Edits to a minibinder against a DUF4364 family protein

Target, a DUF4364 family protein from the Terrabacteria group: MINKSLIGSSFETSLRVMLILDELSNFILDEQQLSCIDFIAIYGANFHILDNNLHGNSHLSYSEFSAKSQLVSNSIKLLVIKKYVELIIDDKGYVYKLSENGKQITSKFSNDYSNLYRIALREVLSTFPTLNSYQMKNFIYSTTIQSLED

Starting binder: SKKEIKQMISSLKLALEFAEEFKEIVKEVLKDDPDNRDEIVKMAEKYIEQLRKAIKKLKKKLKQ

Predicted starting complex, target first:
């Protein structure tokens, strides 16, 4: 059996969160938005916004979204502790942006995974121009129900 | 199935390239902060080693 803890691990998820914050830096993003964005991006083919999924096999269920959201939550905490991401408290609540080190690191990625992921992020933004978390959650929920009915 | 194993290997190779590049970027960006740099590089190397072992195991399975 393959070790599932390596695919979609907290470490890899941390790198993807940095990519989100870099690519979508014009937005003020909270944890819920980050969770929705990552899930839709990595399973983009299942959401019909991409040709292929970044993570291969996918189980689109609400329990999978909940599990991936926990990885995003843990990744945000790690990134803040390591000072690659800054926590900002404003009227929206807790929001996040890249620190200077986070930006310097993230802007230098040029590998195939990061390039594919940035393309997926642009398609998420095209689909949800305001990155509204309720709209993205509803999209996730409706798509996971549709997958069960198939 | 062998198709599923091949897909897993491909995904792990992409993750490996991502982690390897992160490690090299950190060495460059944090060159003047060696304590922080070395800590992050060590985290990346641990993850990279785990990926390489997983790829090796899957490739062995594919040949069986």
């Amino acid at each position: 059996m393959i070790n599932k803890s390596l695919i979609g691990s907290s470490f890899e998820t941390s790198l993807r969160v940095m990519l989100i914050l870099d690519e979508l830096s014009n937005f003020i993003l909270d944890e819920q938005q980050l969770s929705c964005i990552d899930f839709i991006a990595i399973y983009g083919a299942n959401f019909h916004i991409l040709d292929n999924n970044l993570h291969g096999n996918s189980h689109l269920s609400y329990s999978e979204f909940s599990a991936k959201s926990q990885l995003v939550s843990n990744s945000i905490k790690l990134l803040v502790i390591k000072k690659y991401v800054e926590l900002i408290i404003d009227d929206k609540g807790y929001v996040y942006k890249l620190s200077e080190n986070g930006k310097q690191i993230t802007s230098k990625f040029s590998n195939d995974y990061s390039n594919l992921y940035r393309i997926a992020l642009r398609e998420v933004l095209s689909t949800f121009p305001t990155l509204n978390s309720y709209q993205m959650k509803n999209f996730i929920y409706s798509t996971t129900i549709q997958s069960l009915e198939d | 199935s062998k198709k599923e194993i091949k897909q897993m290997i491909s995904s792990l190779k992409l993750a490996l390239e991502f982690a390897e590049e992160f490690k090299e970027i950190v060495k460059e960006v944090l060159k003047d902060d060696p304590d922080n740099r070395d800590e992050i590089v060590k985290m990346a190397e641990k993850y990279i080693e785990q990926l390489r072992k997983a790829i090796k195991k899957l490739k062995k399975k594919l040949k069986q």

All structures and binding effects described here were predicted by computation, and none was measured.

1. E21→A and A54→F weakened predicted binding, so the starting design remained the baseline. On the binder's first helix, E21 had hydrogen-bonded to the backbone and side chains of target loop residues S110 and N111. Alanine kept some packing but could not make those bonds, a likely cost. On the second helix, the new F54 only grazed target M1 and I2.

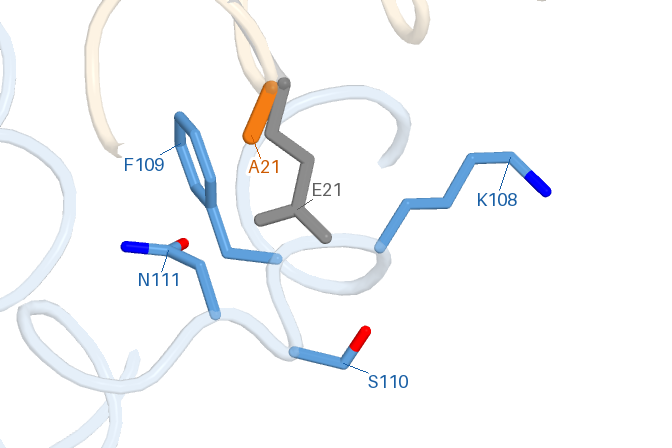
Binder edit E21→A beside target F109, S110 and N111, with the old side chain in gray, the new one in orange and target residues in blue. In every panel, a dashed line is a polar contact in that particular model; only those that persist from model to model count as bonds in the text.

2. E4→N, A19→W and V29→Q were predicted to destabilize the complex severely and were discarded. No reliable binding arrangement emerged, so only the old contacts offered clues. Binder E4 had made no lasting contact, A19 had brushed target F11, and V29 had rested against target Q104, I105 and K108. A bulky tryptophan or a polar glutamine may have fitted poorly there.

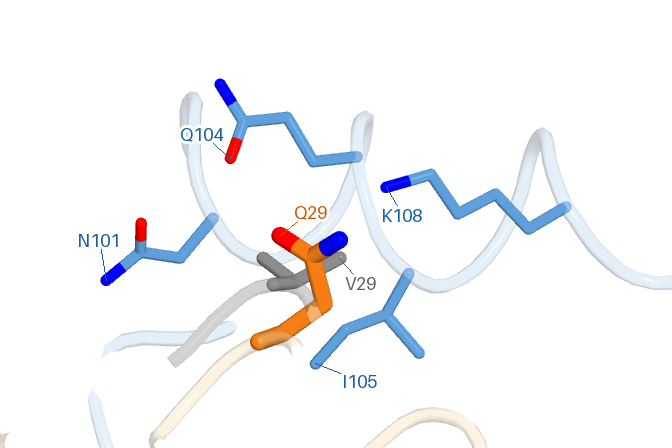
Binder edit V29→Q with target N101, Q104, I105 and K108.

3. With F22→E and L58→W, predicted binding was much weaker, and neither was kept. Binder F22 had sat against a hydrophobic patch of target F11, L15, I105 and F109. Glutamate lost L15 and I105, and the binder shifted. Its new salt bridge to target K82 and hydrogen bond to Y84 probably could not repay burying a charge in place of a ring. Binder position 58 had no stable contact either way.

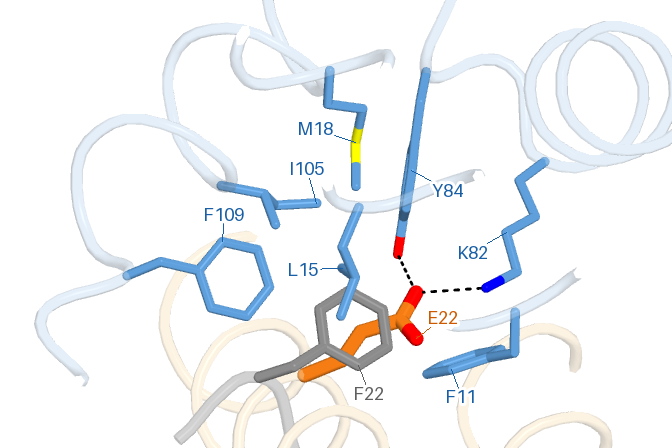
Binder edit F22→E among target F11, L15, K82, Y84, I105 and F109.

4. L12→I and Q50→L left predicted binding essentially unchanged, and the baseline stood. Neither leucine nor isoleucine at binder position 12 held a contact with the target, while L50 merely skimmed target K4. Both edits apparently lay too far toward the margin to matter.

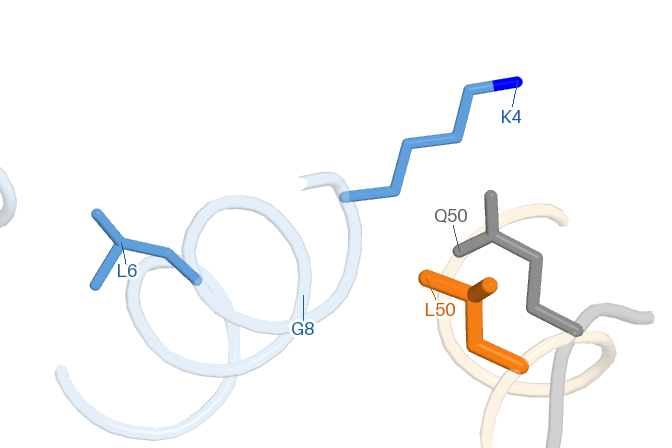
Binder edit Q50→L near target K4, L6 and G8.

5. L12→F, E17→G and E21→D were predicted to stabilize the complex, and this variant became the baseline. Binder E17 had lain near target D112, so glycine plausibly relieved repulsion between negative charges. The shorter D21 still hydrogen-bonded to the target's S110 backbone and to N111, and F12 lightly touched target I2, N3 and L6. Binder L14 also gained packing on target L116, and K57 on I2. No single edit could be credited.

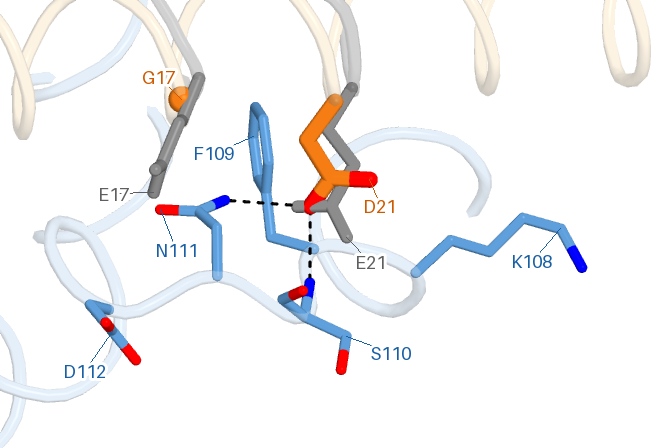
Binder edits E21→D and E17→G along target K108 to D112.

6. F12→L and K57→E made little difference to predicted binding and were not adopted. Leucine traded the ring's faint contacts for packing against target I7, while E57 lost the contact lysine had made with target I2. Either these contacts mattered little or the changes offset each other.

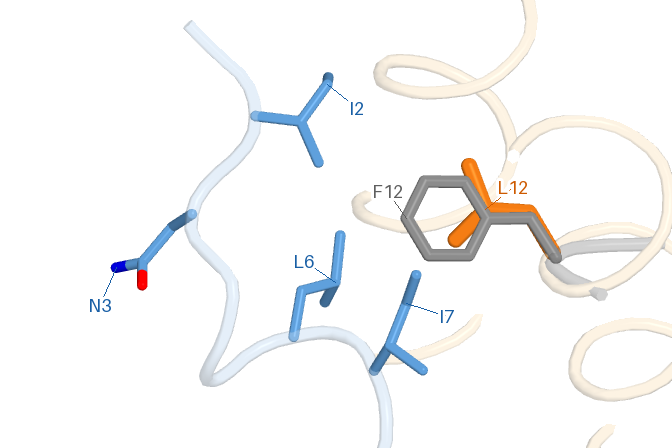
Binder edit F12→L beside target I2, N3, L6 and I7.

7. For S11→K with D21→M, predicted binding was far weaker, so the baseline was retained. Binder S11 had hydrogen-bonded to the backbone of target L54 and G56, whereas lysine only leaned on H55. Methionine lay against target F109, S110 and N111 but made none of aspartate's hydrogen bonds. Losing polar anchors on both loops at once probably explained the drop.

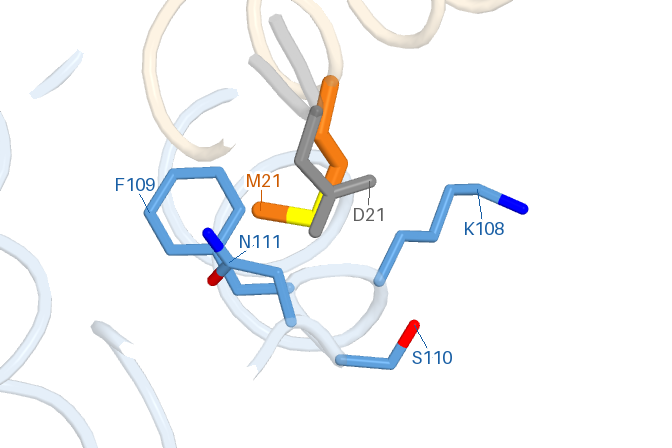
Binder edit D21→M with target K108, F109, S110 and N111.

8. F12→R, A19→P and V29→G gave weaker predicted binding and were dropped. Arginine left the target's N-terminal residues and only brushed H55. Glycine gave up valine's packing against target I105 and K108, and proline made faint contact with target F11 and L15. Since proline and glycine both disfavor helices, the binder's first helix may also have suffered.

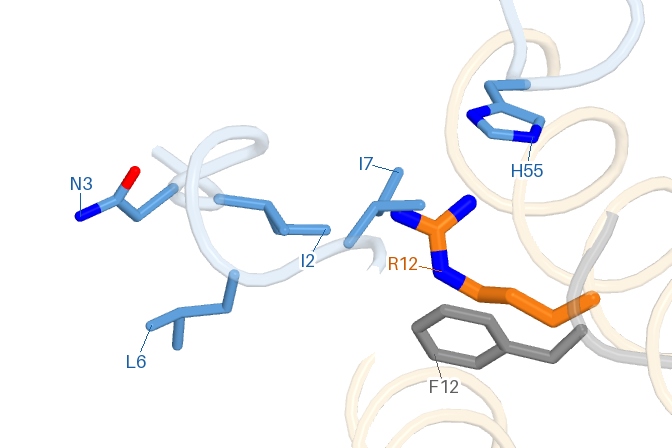
Binder edit F12→R with target I2, N3, L6, I7 and H55.

9. A15→L and A44→Q were predicted to destabilize the complex greatly, leaving the baseline in place. Leucine reached target H55 and Y113, where alanine had only skirted E12 and Y113. Glutamine hydrogen-bonded to target E12 but lost alanine's packing on target F11. Binder Y47 also came off F11, and the salt bridge from binder E39 to target K82 disappeared. Larger side chains may have crowded a close fit.

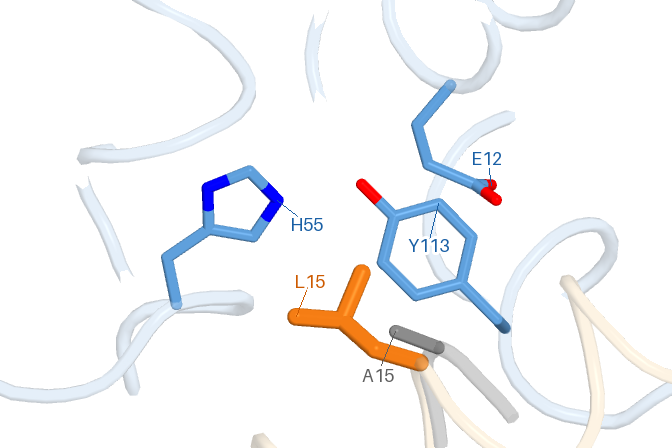
Binder edit A15→L near target E12, H55 and Y113.

10. Predicted binding was weaker with D21→E and Y47→V, and both were set aside. Glutamate restored the starting design's fuller hydrogen bonding to target S110 and N111. Binder Y47 had packed against target L6, F11 and E12 and hydrogen-bonded to E12, but valine reached only F11. That made the lost tyrosine the likelier cause, although the edits were not tested separately.

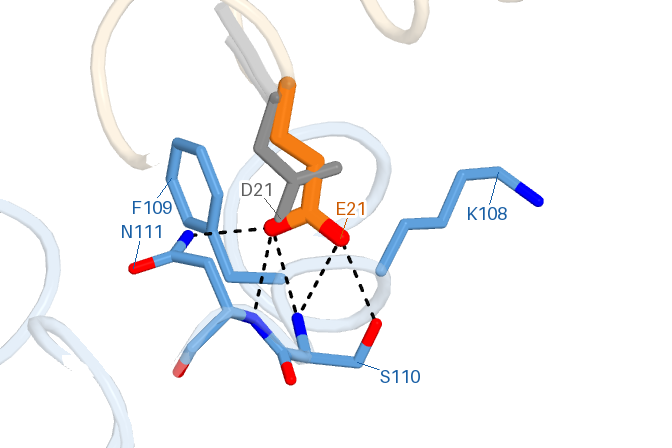
Binder edit D21→E beside target F109, S110 and N111.

11. F18→K, I25→Q and E39→A made predicted binding much weaker and were rejected. The variant yielded no dependable model of the complex. Binder F18 had nestled among target L15, L19, F109, N111, Y113 and S114, and I25 against I105, K108 and F109. Putting charged or polar groups into these largely hydrophobic sites was probably costly. Alanine also could not form E39's salt bridge to target K82.

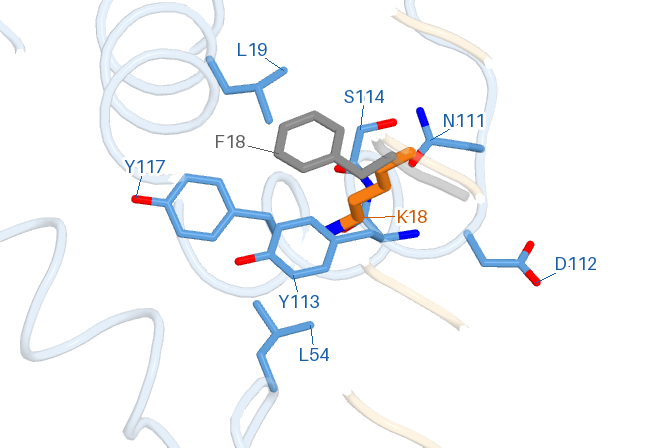
Binder edit F18→K, with the variant overlaid on the earlier design's pose, near target L19, N111, Y113 and S114.

12. S11→R and I40→E strengthened predicted binding, and both entered the baseline. Like serine, arginine hydrogen-bonded to the target's L54 backbone. It also formed a salt bridge with E12, hydrogen-bonded to H55 and packed against I7 and Y113. Binder E40 kept isoleucine's packing on target Y84 and took over the salt bridge to K82 from binder E39. Both new charges thus met opposite ones, though their shares of the gain were unclear.

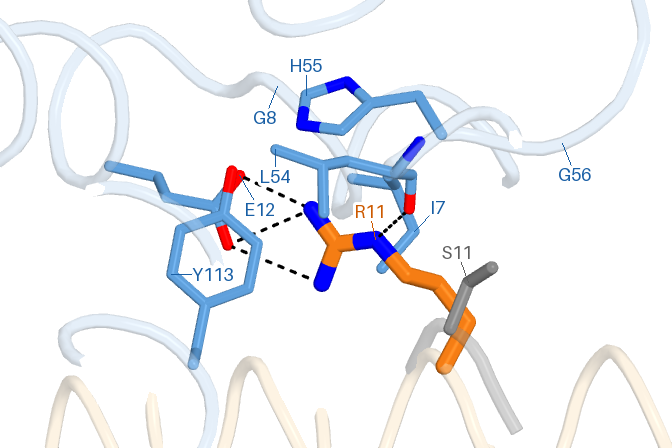
Binder edit S11→R among target I7, E12, L54, H55 and Y113.

13. R11→Q and M43→I had no clear effect on predicted binding, so the baseline held. Glutamine lost arginine's salt bridge and hydrogen bonds, only grazing target I7, H55 and G56. Isoleucine sat more firmly on target F11 than methionine had, and binder E40 gained a hydrogen bond to target Y84. Either these gains compensated or arginine mattered less than its contacts suggested.

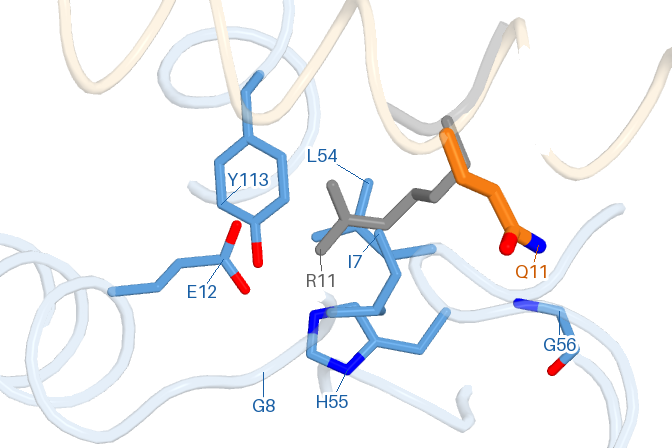
Binder edit R11→Q with target I7, E12, H55 and G56.

14. With R11→F and F18→I, predicted binding stayed about level, and neither was carried forward. The new ring at binder position 11 packed only against target E12. I18 kept target L15, F109, N111 and Y113 while losing E12, L19 and S114. A smaller hydrophobic residue therefore seemed acceptable at position 18. The contacts did not explain why these losses cost so little.

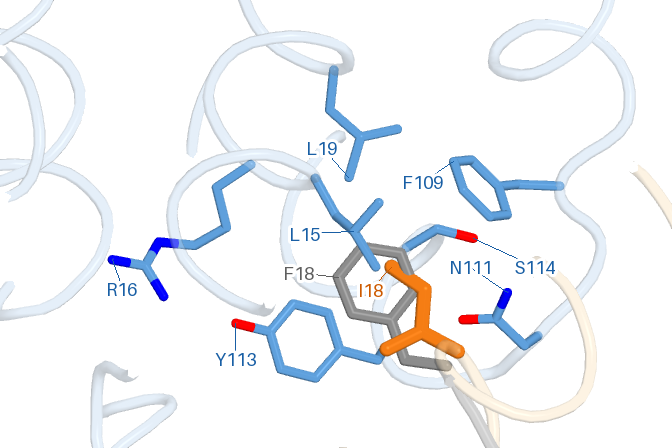
Binder edit F18→I among target L15, L19, F109, N111, Y113 and S114.

15. I25→F and Q50→N were predicted neither to stabilize nor to destabilize the complex appreciably, and the baseline stayed. Phenylalanine covered the same target residues as isoleucine, namely I105, K108 and F109, and asparagine kept glutamine's contact with target L6. Nearby packing rearranged, but binder position 25 evidently had room for a larger hydrophobic side chain.

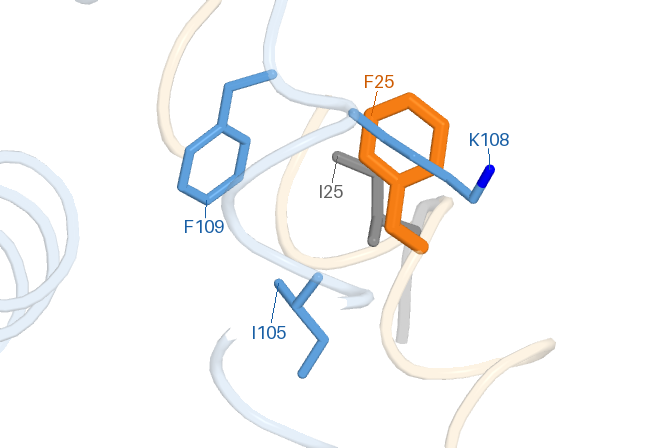
Binder edit I25→F against target I105, K108 and F109.

16. R11→I and F12→A produced about the same predicted binding and were not kept. Isoleucine packed on target I7 and H55 without arginine's polar bonds, and alanine lost most of the ring's contact with I2 and I7. Meanwhile binder E40 gained a hydrogen bond to target Y84, as it had in the other replacements of R11, and binder Y47 gained one to target E12. Neither R11 nor F12 appeared essential.

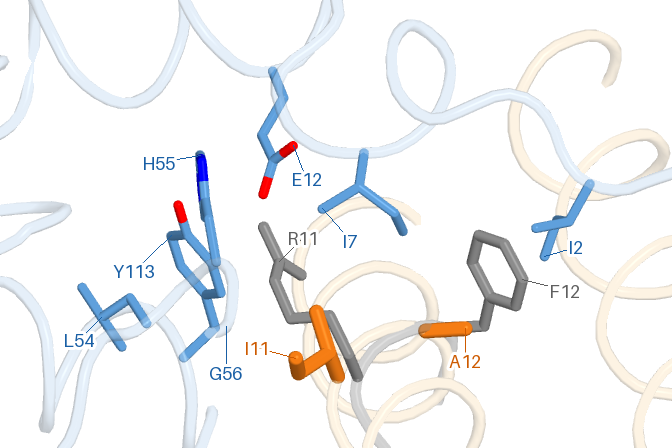
Binder edits R11→I and F12→A near target I2, I7, E12 and H55.

The best design was variant 12, which carried S11→R, L12→F, E17→G, E21→D and I40→E. Its predicted binding was stronger than the starting design's, and its interface was modelled with confidence.

Final binder: SKKEIKQMISRFKLALGFAEDFKEIVKEVLKDDPDNRDEEVKMAEKYIEQLRKAIKKLKKKLKQ

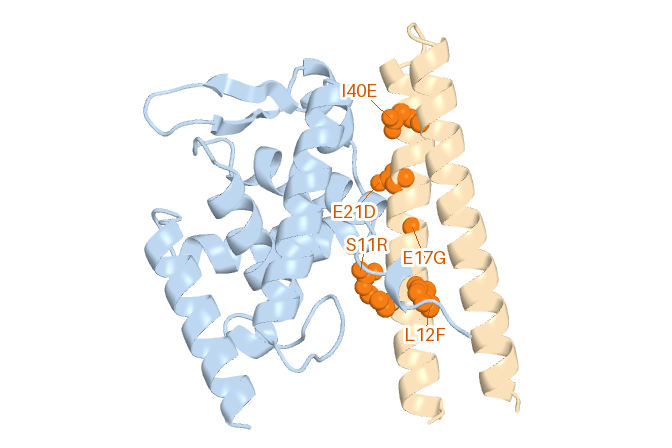
The whole final complex, with the target in pale blue, the binder in pale orange and side chains that differ from the start as orange spheres.

Because every variant combined edits, the lessons for individual positions are inferences. The predictions favored a hydrophobic strip at binder positions 18, 22, 25 and 29, covering target F11, L15, L19, I105 and F109. Size was somewhat flexible, since I18 and F25 were tolerated, but every variant that put a charged or polar residue in this strip had much weaker predicted binding. On the second helix, they favored a large aromatic residue at binder position 47, against target L6 and F11.

Around that core, the predictions favored a hydrogen-bond acceptor such as aspartate at binder position 21 for the target's S110 and N111 loop, an acid at 40 facing target K82, and no negative charge at 17 beside target D112. Arginine at binder position 11 paired with target E12, but that position and 12 accepted varied side chains. The changes to avoid, according to the predictions, were enlarging the binder's alanines at 15, 19 and 44, removing hydrogen bonding at 21, and putting proline at 19 or glycine at 29.